Sequence variants of a minibinder against a Bacillaceae response regulator transcription factor

Target, a response regulator transcription factor from Bacillaceae (possibly a single domain of it): MNSCLSLSRKGEKVENASELHLTERESMILGLLAEGYDNKKIGSYLFLSEHTVRDYVSSLMTKLKAKNRTQVVASAFRLGLLN

Starting minibinder, 94 residues: QSLAEALQNLALAASGGLSSAAPHPRESLEERGERLRGYRAVLRAWIRYRRTGDVRGFLRALRRIREDAILARVMARRREEFDEKYEEAERAAR

The two are predicted to dock like this:
């Protein structure tokens, strides 16, 4: 089992939040997305430009394998990143 | 370091210690629930501070996080940075 860690479960989705690497900034933005704030407001609260927030949201979409920001939030709840 | 920067650094340290992005090995279901509630409390306290300017209200909210025994265990190795940022924020607010 563990001898194939880099290739374990080939083709499997990430099913455990502890296997994801989110930066602290990504985690905060995820939480604010879940509160329903748009990118402009998130940027205002975190002292980031709207474009920078959009880049973080794109990174979250990639890491959570989500097609849009609504799916980012839904995936985060399924994975136990939010409650 | 300005007051605004100190408060933001405190929020980042607290949220980073409670975030699911950080590993929380051997966390119980109860500890996970309390951690996620604490995480949301930090974010909501930060938003309220940003909307109202209520520095003391923000520090009171974060002091409750700091003093919670379950959250102390959950933060584990990140607790030291959180405590440091809390003390820096209190000093800046004087």
């Amino acid at each position: 089992m563990n001898s194939c860690l880099s290739l374990s479960r080939k083709g499997e989705k990430v099913e455990n939040a502890s296997e994801l690497h989110l930066t602290e900034r990504e985690s905060m933005i995820l939480g604010l997305l879940a509160e329903g704030y748009d990118n402009k407001k998130i940027g205002s609260y975190l002292f980031l430009s709207e474009h920078t927030v959009r880049d973080y949201v794109s990174s979250l979409m990639t890491k959570l394998k989500a097609k849009n920001r609504t799916q980012v939030v839904a995936s985060a709840f399924r994975l136990g990143l939010l409650n | 370091q300005s007051l605004a920067e100190a408060l933001q650094n405190l929020a980042l340290a607290a949220s980073g210690g409670l975030s699911s992005a950080a590993p929380h090995p051997r966390e119980s279901l109860e500890e996970r629930g309390e951690r996620l509630r604490g995480y949301r409390a930090v974010l909501r306290a930060w938003i309220r501070y940003r909307r109202t300017g209520d520095v003391r209200g923000f520090l009171r909210a974060l002091r409750r996080i700091r003093e919670d025994a379950i959250l102390a265990r959950v933060m584990a190795r990140r607790r030291e940075e959180f405590d440091e940022k809390y003390e820096e924020a209190e000093r800046a607010a004087r």

The site comprised a helical stretch of the target from Glu24 to Glu35, flanked by a largely aromatic patch (Tyr37 and Ser44 to Phe47) and by the C-terminal loop (Gly80 to Asn83). The starting binder met it mainly through helix 2, between its Leu36 and Arg50, with further contacts from helices 1 and 5. All structures and changes in binding were computed, and none was measured. Each variant was made from and compared with the parent sequence, meaning the best design up to that point. Residues below belong to the binder unless assigned to the target.

(1) With Ile47 changed to Val and Arg50 to Lys, the complex was predicted to be about as stable as before. In helix 2, the smaller Val47 kept the packing on target Tyr37 and Tyr45 but no longer reached target Leu32. Lys50 still lay against target Tyr45 but lacked the arginine's hydrogen bond to the backbone of target Ser44 and its packing on target Phe47. Ser19, Ser20 and Trp46 also lost contacts, so the neutral result was not readily explained. Neither mutation was kept.

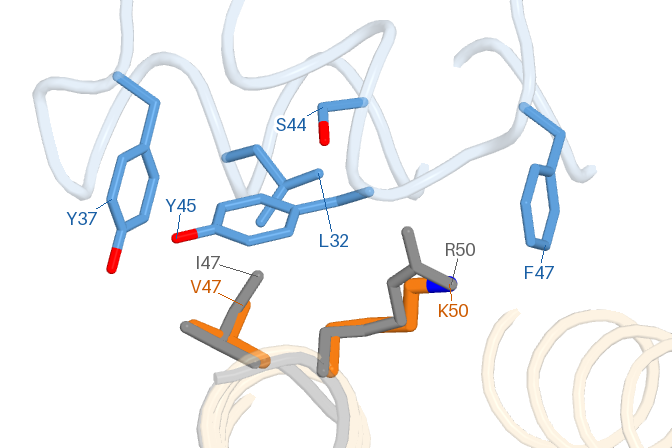
Ile47 to Val and Arg50 to Lys beside target Leu32, Tyr37, Ser44, Tyr45 and Phe47, with old side chains in gray, new ones in orange and target residues in blue. The close-ups each come from a single predicted structure, whose polar contacts are dashed; the text counts only contacts that most of the models share.

(2) Given Trp46 to Ile, binding was expected to be greatly diminished. The tryptophan, in helix 2, had hydrogen-bonded to the backbone of target Tyr45, whereas the variant could not be placed reliably on the target. Isoleucine has neither the indole NH nor the broad ring, and either loss may have mattered.

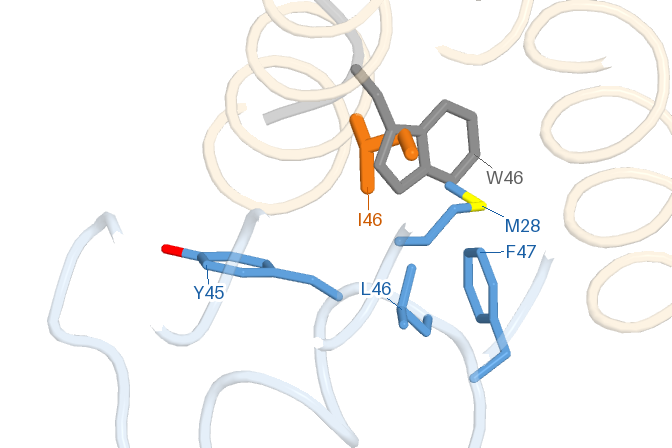
Trp46 to Ile, with target Met28, Tyr45, Leu46 and Phe47.

(3) Relative to the parent sequence, Pro23 to Gly strengthened the modelled association. Neither residue at this loop position made a lasting contact with the target, and Trp46 lost its packing on target Phe47, so the contacts did not account for the gain. A more flexible loop may have let the neighboring helices settle more favorably. This variant became the parent sequence.

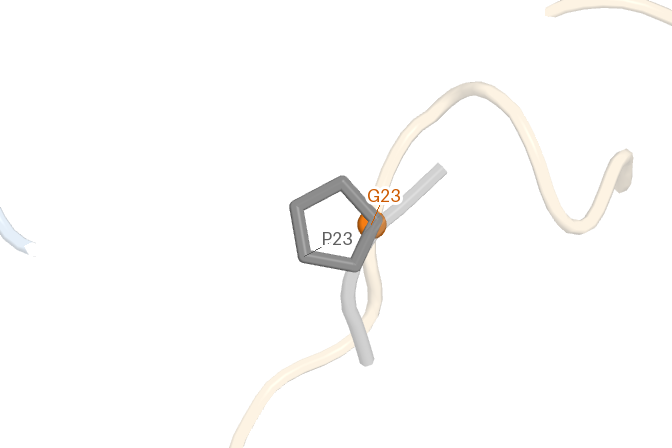
Pro23 to Gly, with no target residue near enough to be drawn.

(4) Arg37 to Tyr together with Arg50 to Leu was predicted to reduce affinity sharply. In helix 2 of the parent, Arg37 only grazed target Asn83, while Arg50 hydrogen-bonded to the backbone of target Ser44 and Tyr45 and lay against target Tyr45 and Phe47. No dependable complex was obtained. These contacts made position 50 the likelier cause, although the pair alone could not establish that.

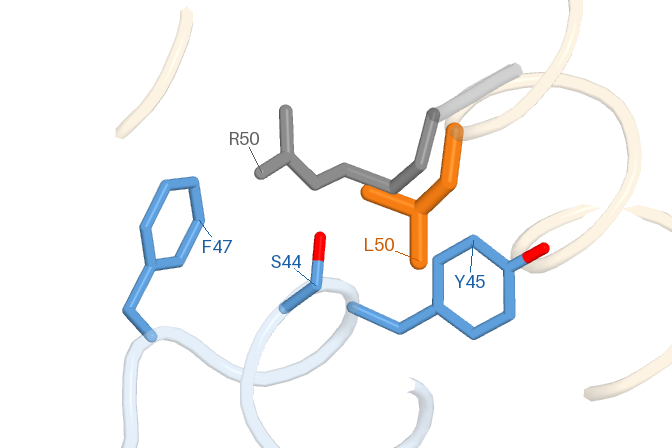
Arg50 to Leu, with the variant overlaid on the parent's pose beside target Ser44, Tyr45 and Phe47.

(5) Tyr39 to Leu appeared to hurt predicted binding. From helix 2, the tyrosine had rested on target Ser27 and hydrogen-bonded to the backbone of target Ser27 and Met28. Leucine only brushed target Ser27 and Leu81, the binder shifted, and Leu43 gained packing on target Leu32. The position probably needed the reach of the ring and its hydroxyl.

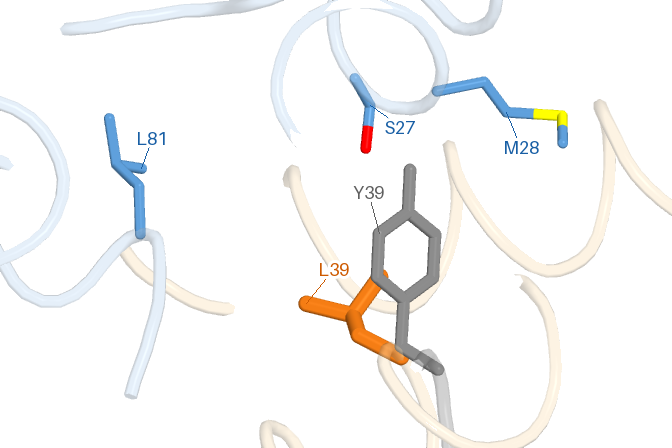
Tyr39 to Leu, with target Ser27, Met28 and Leu81.

(6) With Leu36 changed to Gln, the complex was predicted to be less stable. This helix 2 leucine had nestled against target Leu81, Leu82 and Asn83. Glutamine hydrogen-bonded to target Asn83 and the backbone of target Gly80, but packed only against that asparagine. The new polar contacts apparently did not repay the loss of hydrophobic packing.

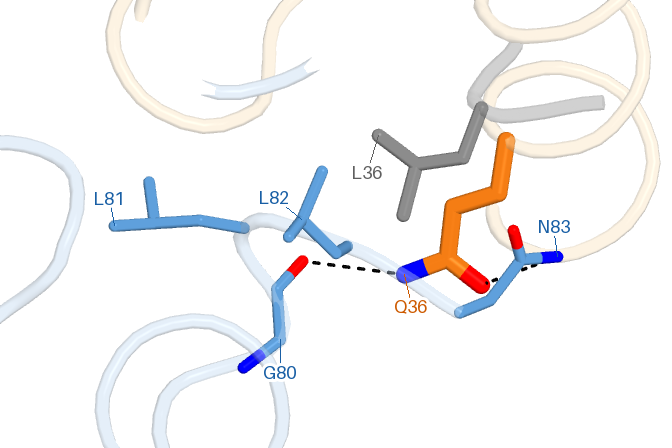
Leu36 to Gln, with target Gly80, Leu81, Leu82 and Asn83.

(7) Given Arg50 to Leu alone, much weaker binding was expected. The variant had no well-defined position on the target, so this mutation was enough to reproduce the outcome of variant 4. A leucine side chain cannot donate the hydrogen bonds that arginine made to the backbone of target Ser44 and Tyr45, which probably contributed to the loss.

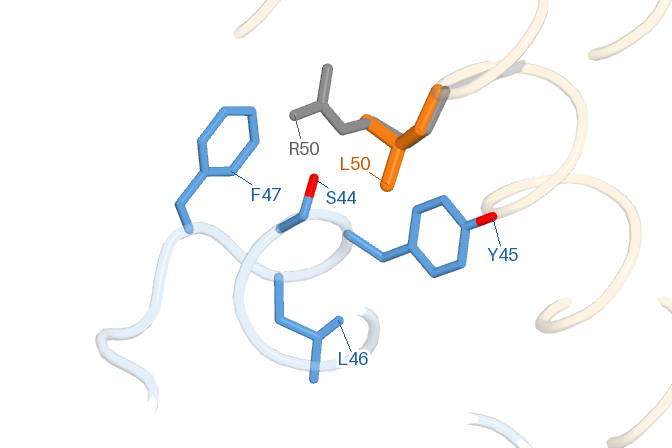
Arg50 to Leu, superimposed on the parent's pose near target Ser44, Tyr45, Leu46 and Phe47.

(8) Relative to the parent sequence, Leu36 to Arg greatly weakened the computed association. Arginine kept the packing on target Asn83 but gave up target Leu81 and Leu82, without forming the hydrogen bonds seen with glutamine. Elsewhere, Leu43 gained packing on target Leu32 and Tyr39 lost it on target Ser27. A charge seemed even less suited to these target leucines than a neutral amide.

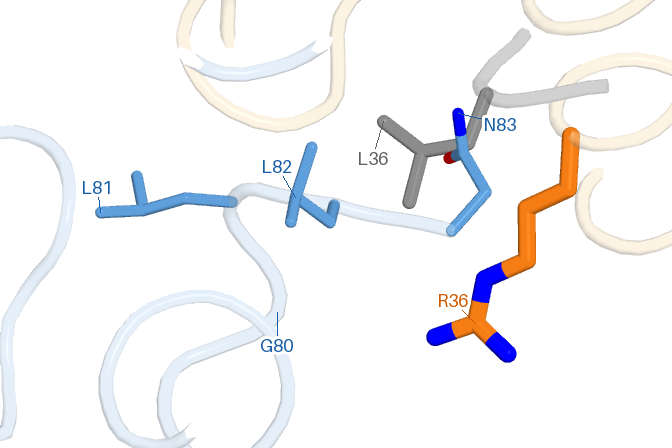
Leu36 to Arg, with target Gly80, Leu81, Leu82 and Asn83.

(9) Trp46 to Leu, compared with the parent sequence, was predicted to reduce affinity. The hydrogen bond to the backbone of target Tyr45 disappeared, and leucine made only glancing contact with target Met28, Tyr45 and Leu46. Gln8 gained packing on target Leu46, while Tyr39 lost it on target Ser27. The penalty was milder than with isoleucine in the earlier parent, but neither aliphatic residue substituted for the indole.

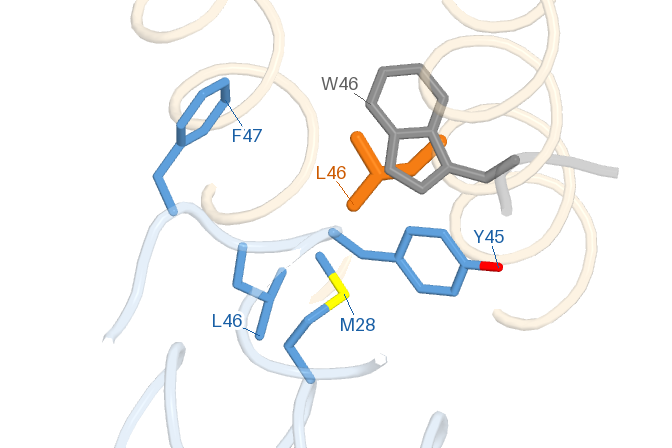
Trp46 to Leu, with target Met28, Tyr45, Leu46 and Phe47.

(10) Arg50 to Lys, made alone, seemed to impair modelled binding. Lysine stayed against target Tyr45 but lost the backbone hydrogen bonds and the contact with target Phe47, and Gln8 and Tyr39 also lost packing. Positive charge thus appeared to be only a partial substitute for the flat guanidinium group. The same mutation had been tolerated alongside Val47 in the starting design, so its cost may have depended on context.

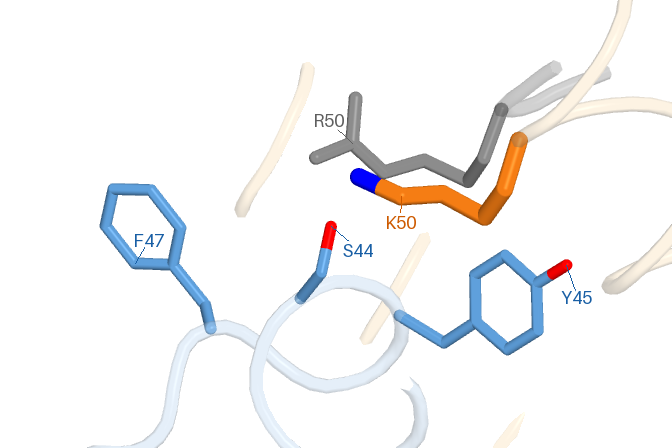
Arg50 to Lys, with target Ser44, Tyr45 and Phe47.

(11) With Tyr39 to Leu and Arg50 to Leu combined, the complex was predicted to be far less stable. No trustworthy arrangement of the chains emerged. Each mutation removed a side chain that hydrogen-bonded to the target backbone, and each had been unfavorable alone, with Arg50 to Leu already sufficient for a large loss.

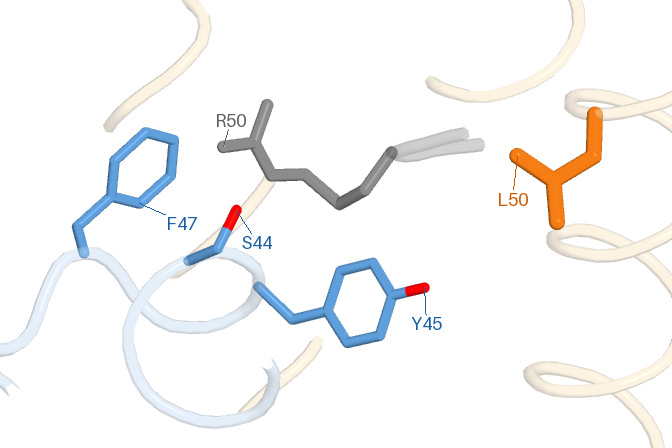
Arg50 to Leu, with the variant laid over the parent's pose beside target Ser44, Tyr45 and Phe47.

(12) Given Ser19 to Gln, binding was expected to be much improved. In helix 1 of the parent, the serine scarcely reached target Ser27, whereas glutamine packed against it and hydrogen-bonded to it. The binder also shifted, and Tyr39 gained a hydrogen bond to the backbone of target Gly31. The longer polar side chain plausibly spanned a gap that serine bridged poorly. This variant became the parent sequence.

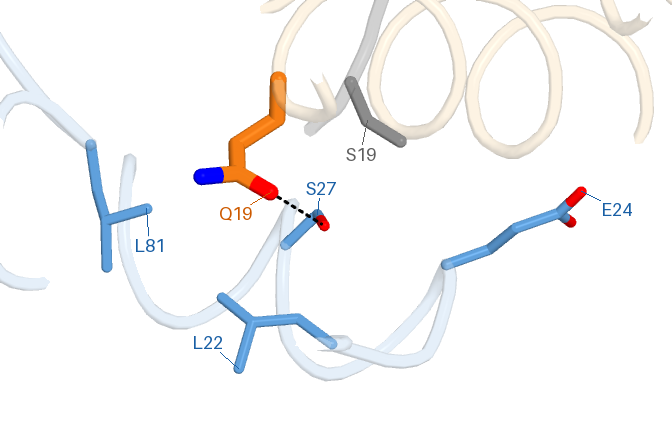
Ser19 to Gln, with target Leu22, Glu24, Ser27 and Leu81.

(13) Relative to the parent sequence, Glu81 to Arg left the predicted association essentially unaltered. In helix 5, the glutamate had sat near the like-charged target Glu24, and arginine instead packed against that residue and formed a salt bridge. This apparently favorable exchange brought no clear benefit, perhaps because water screens surface charges, and it was not kept.

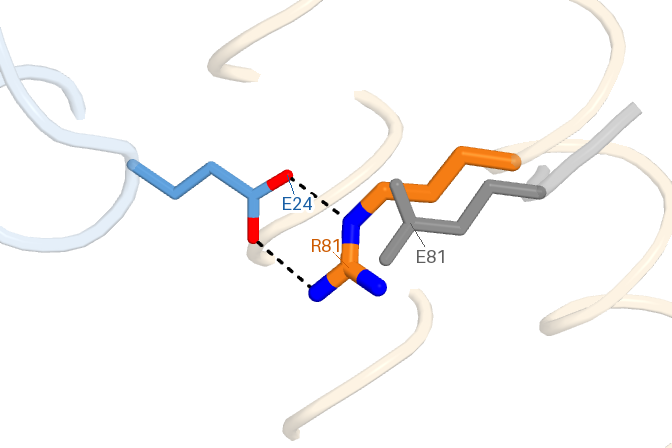
Glu81 to Arg, with target Glu24.

(14) Glu27 to His together with Tyr39 to Ile was predicted to lower affinity severely. Glu27, in a loop, had no persistent target contact, while Tyr39 hydrogen-bonded to the backbone of target Ser27 and Gly31 and leaned on target Leu82. The variant's placement was too uncertain to assign new contacts. Loss of the tyrosine was the more plausible cause in view of variant 5, but the mutations were not separated.

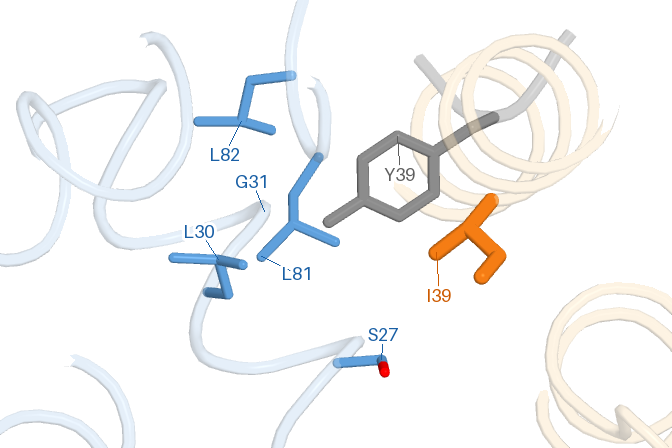
Tyr39 to Ile, with target Ser27, Leu30, Gly31, Leu81 and Leu82.

(15) Leu12 to Ile appeared to weaken computed binding. From helix 1, the leucine had covered target Glu24, Arg25 and Met28, and isoleucine no longer reached target Arg25. Because the two side chains are isomers, the difference probably arose from shape, with isoleucine branching closer to the backbone.

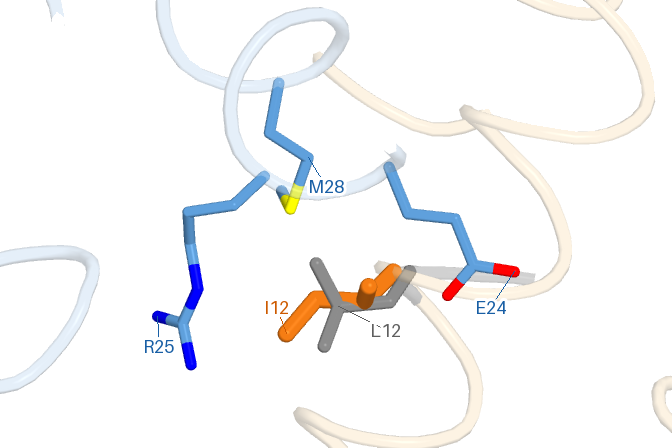
Leu12 to Ile, with target Glu24, Arg25 and Met28.

(16) With Ala4 changed to Pro, the predicted stability of the complex stayed about the same. Alanine had made no consistent contact, proline lightly touched target Phe47, and Arg78 gained a salt bridge with target Glu24. Proline is often tolerated in the first turn of a helix, which may explain its harmlessness so early in helix 1. The parent sequence was retained.

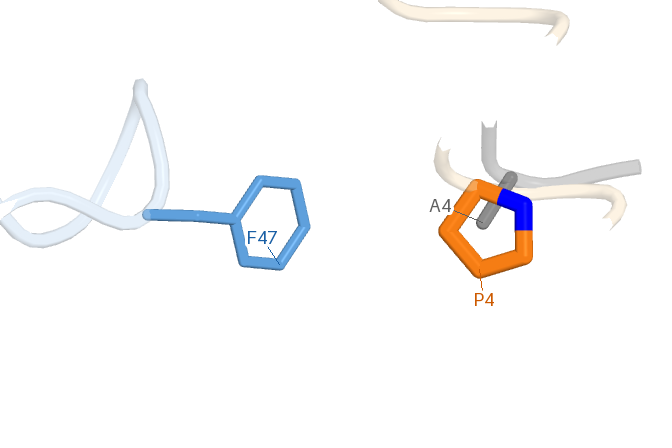
Ala4 to Pro, with target Phe47.

(17) Given Arg51 to Glu, binding was expected to be largely unaltered. Either residue at this helix 2 position packed against target Tyr45, and glutamate added a hydrogen bond to it. The sign of the charge seemed to matter little here, and the mutation was not carried forward.

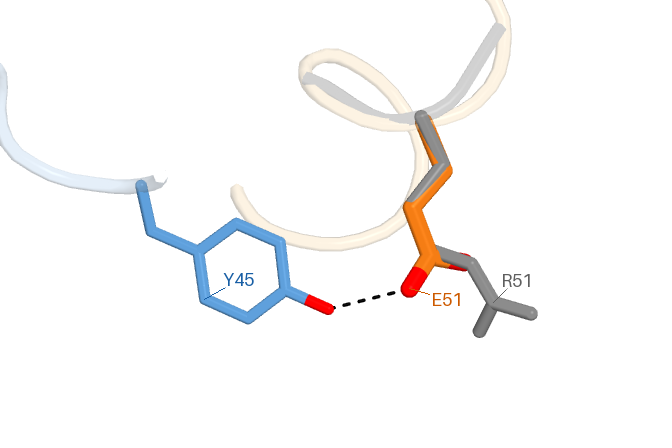
Arg51 to Glu, with target Tyr45.

(18) Relative to the parent sequence, Ser15 to Val together with His24 to Ser strengthened the predicted association. In helix 1, Ser15 had only skimmed target Glu24, Ser27 and Met28, whereas valine packed against target Ser27 and Met28. Binder position 24, in a loop, had no stable contact before or after. Trp46 gained packing on target Leu46 and Arg78 a salt bridge with target Glu24, while Gln8 lost its hydrogen bond to the backbone of target Leu46. Added nonpolar packing was a plausible explanation, although neither mutation was tested alone. Both were kept.

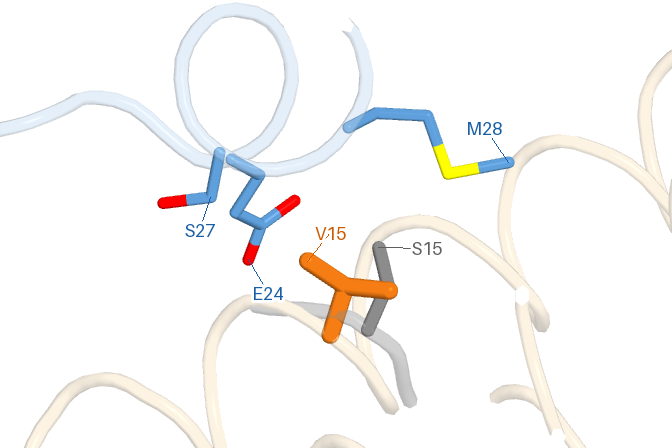
Ser15 to Val, with target Glu24, Ser27 and Met28.

The best design overall was variant 18, which carried Ser15 to Val, Ser19 to Gln, Pro23 to Gly and His24 to Ser. Its interface was modelled with confidence, and it was predicted to bind far better than the starting design.

Final sequence: QSLAEALQNLALAAVGGLQSAAGSPRESLEERGERLRGYRAVLRAWIRYRRTGDVRGFLRALRRIREDAILARVMARRREEFDEKYEEAERAAR

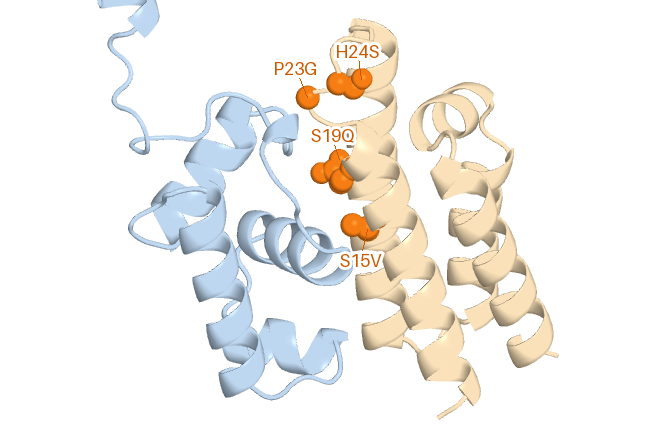
The whole final complex, with the target in pale blue, the binder in pale orange and side chains that differ from the start as orange spheres.

Taken together, the predictions favored a binder whose helix 2 combined nonpolar packing with hydrogen bonds to the target backbone. Leu36 supplied a hydrophobic side chain for target Leu81 and Leu82, and Tyr39 offered a hydroxyl to the backbone of target Ser27 and Gly31. Trp46 and Arg50 presented large, flat hydrogen-bond donors to the target segment from Ser44 to Phe47. Leu43 and Ile47 added packing and Arg44 paired with target Glu35, although their individual contributions were not tested.

On helix 1, the predictions favored leucine at position 12 and the longer polar glutamine at position 19, which hydrogen-bonded to target Ser27 when introduced and to the backbone of target Leu81 in the final model. They also favored Val15 against target Ser27 and Met28, at least in combination with binder Ser24, and glycine at loop position 23. Charge reversals at binder positions 51 and 81 offered no clear predicted gain. The changes to avoid, by these predictions, were polar or charged residues at position 36, aliphatic replacements at positions 39, 46 and 50, and isoleucine at position 12, while lysine at position 50 was at best tolerated.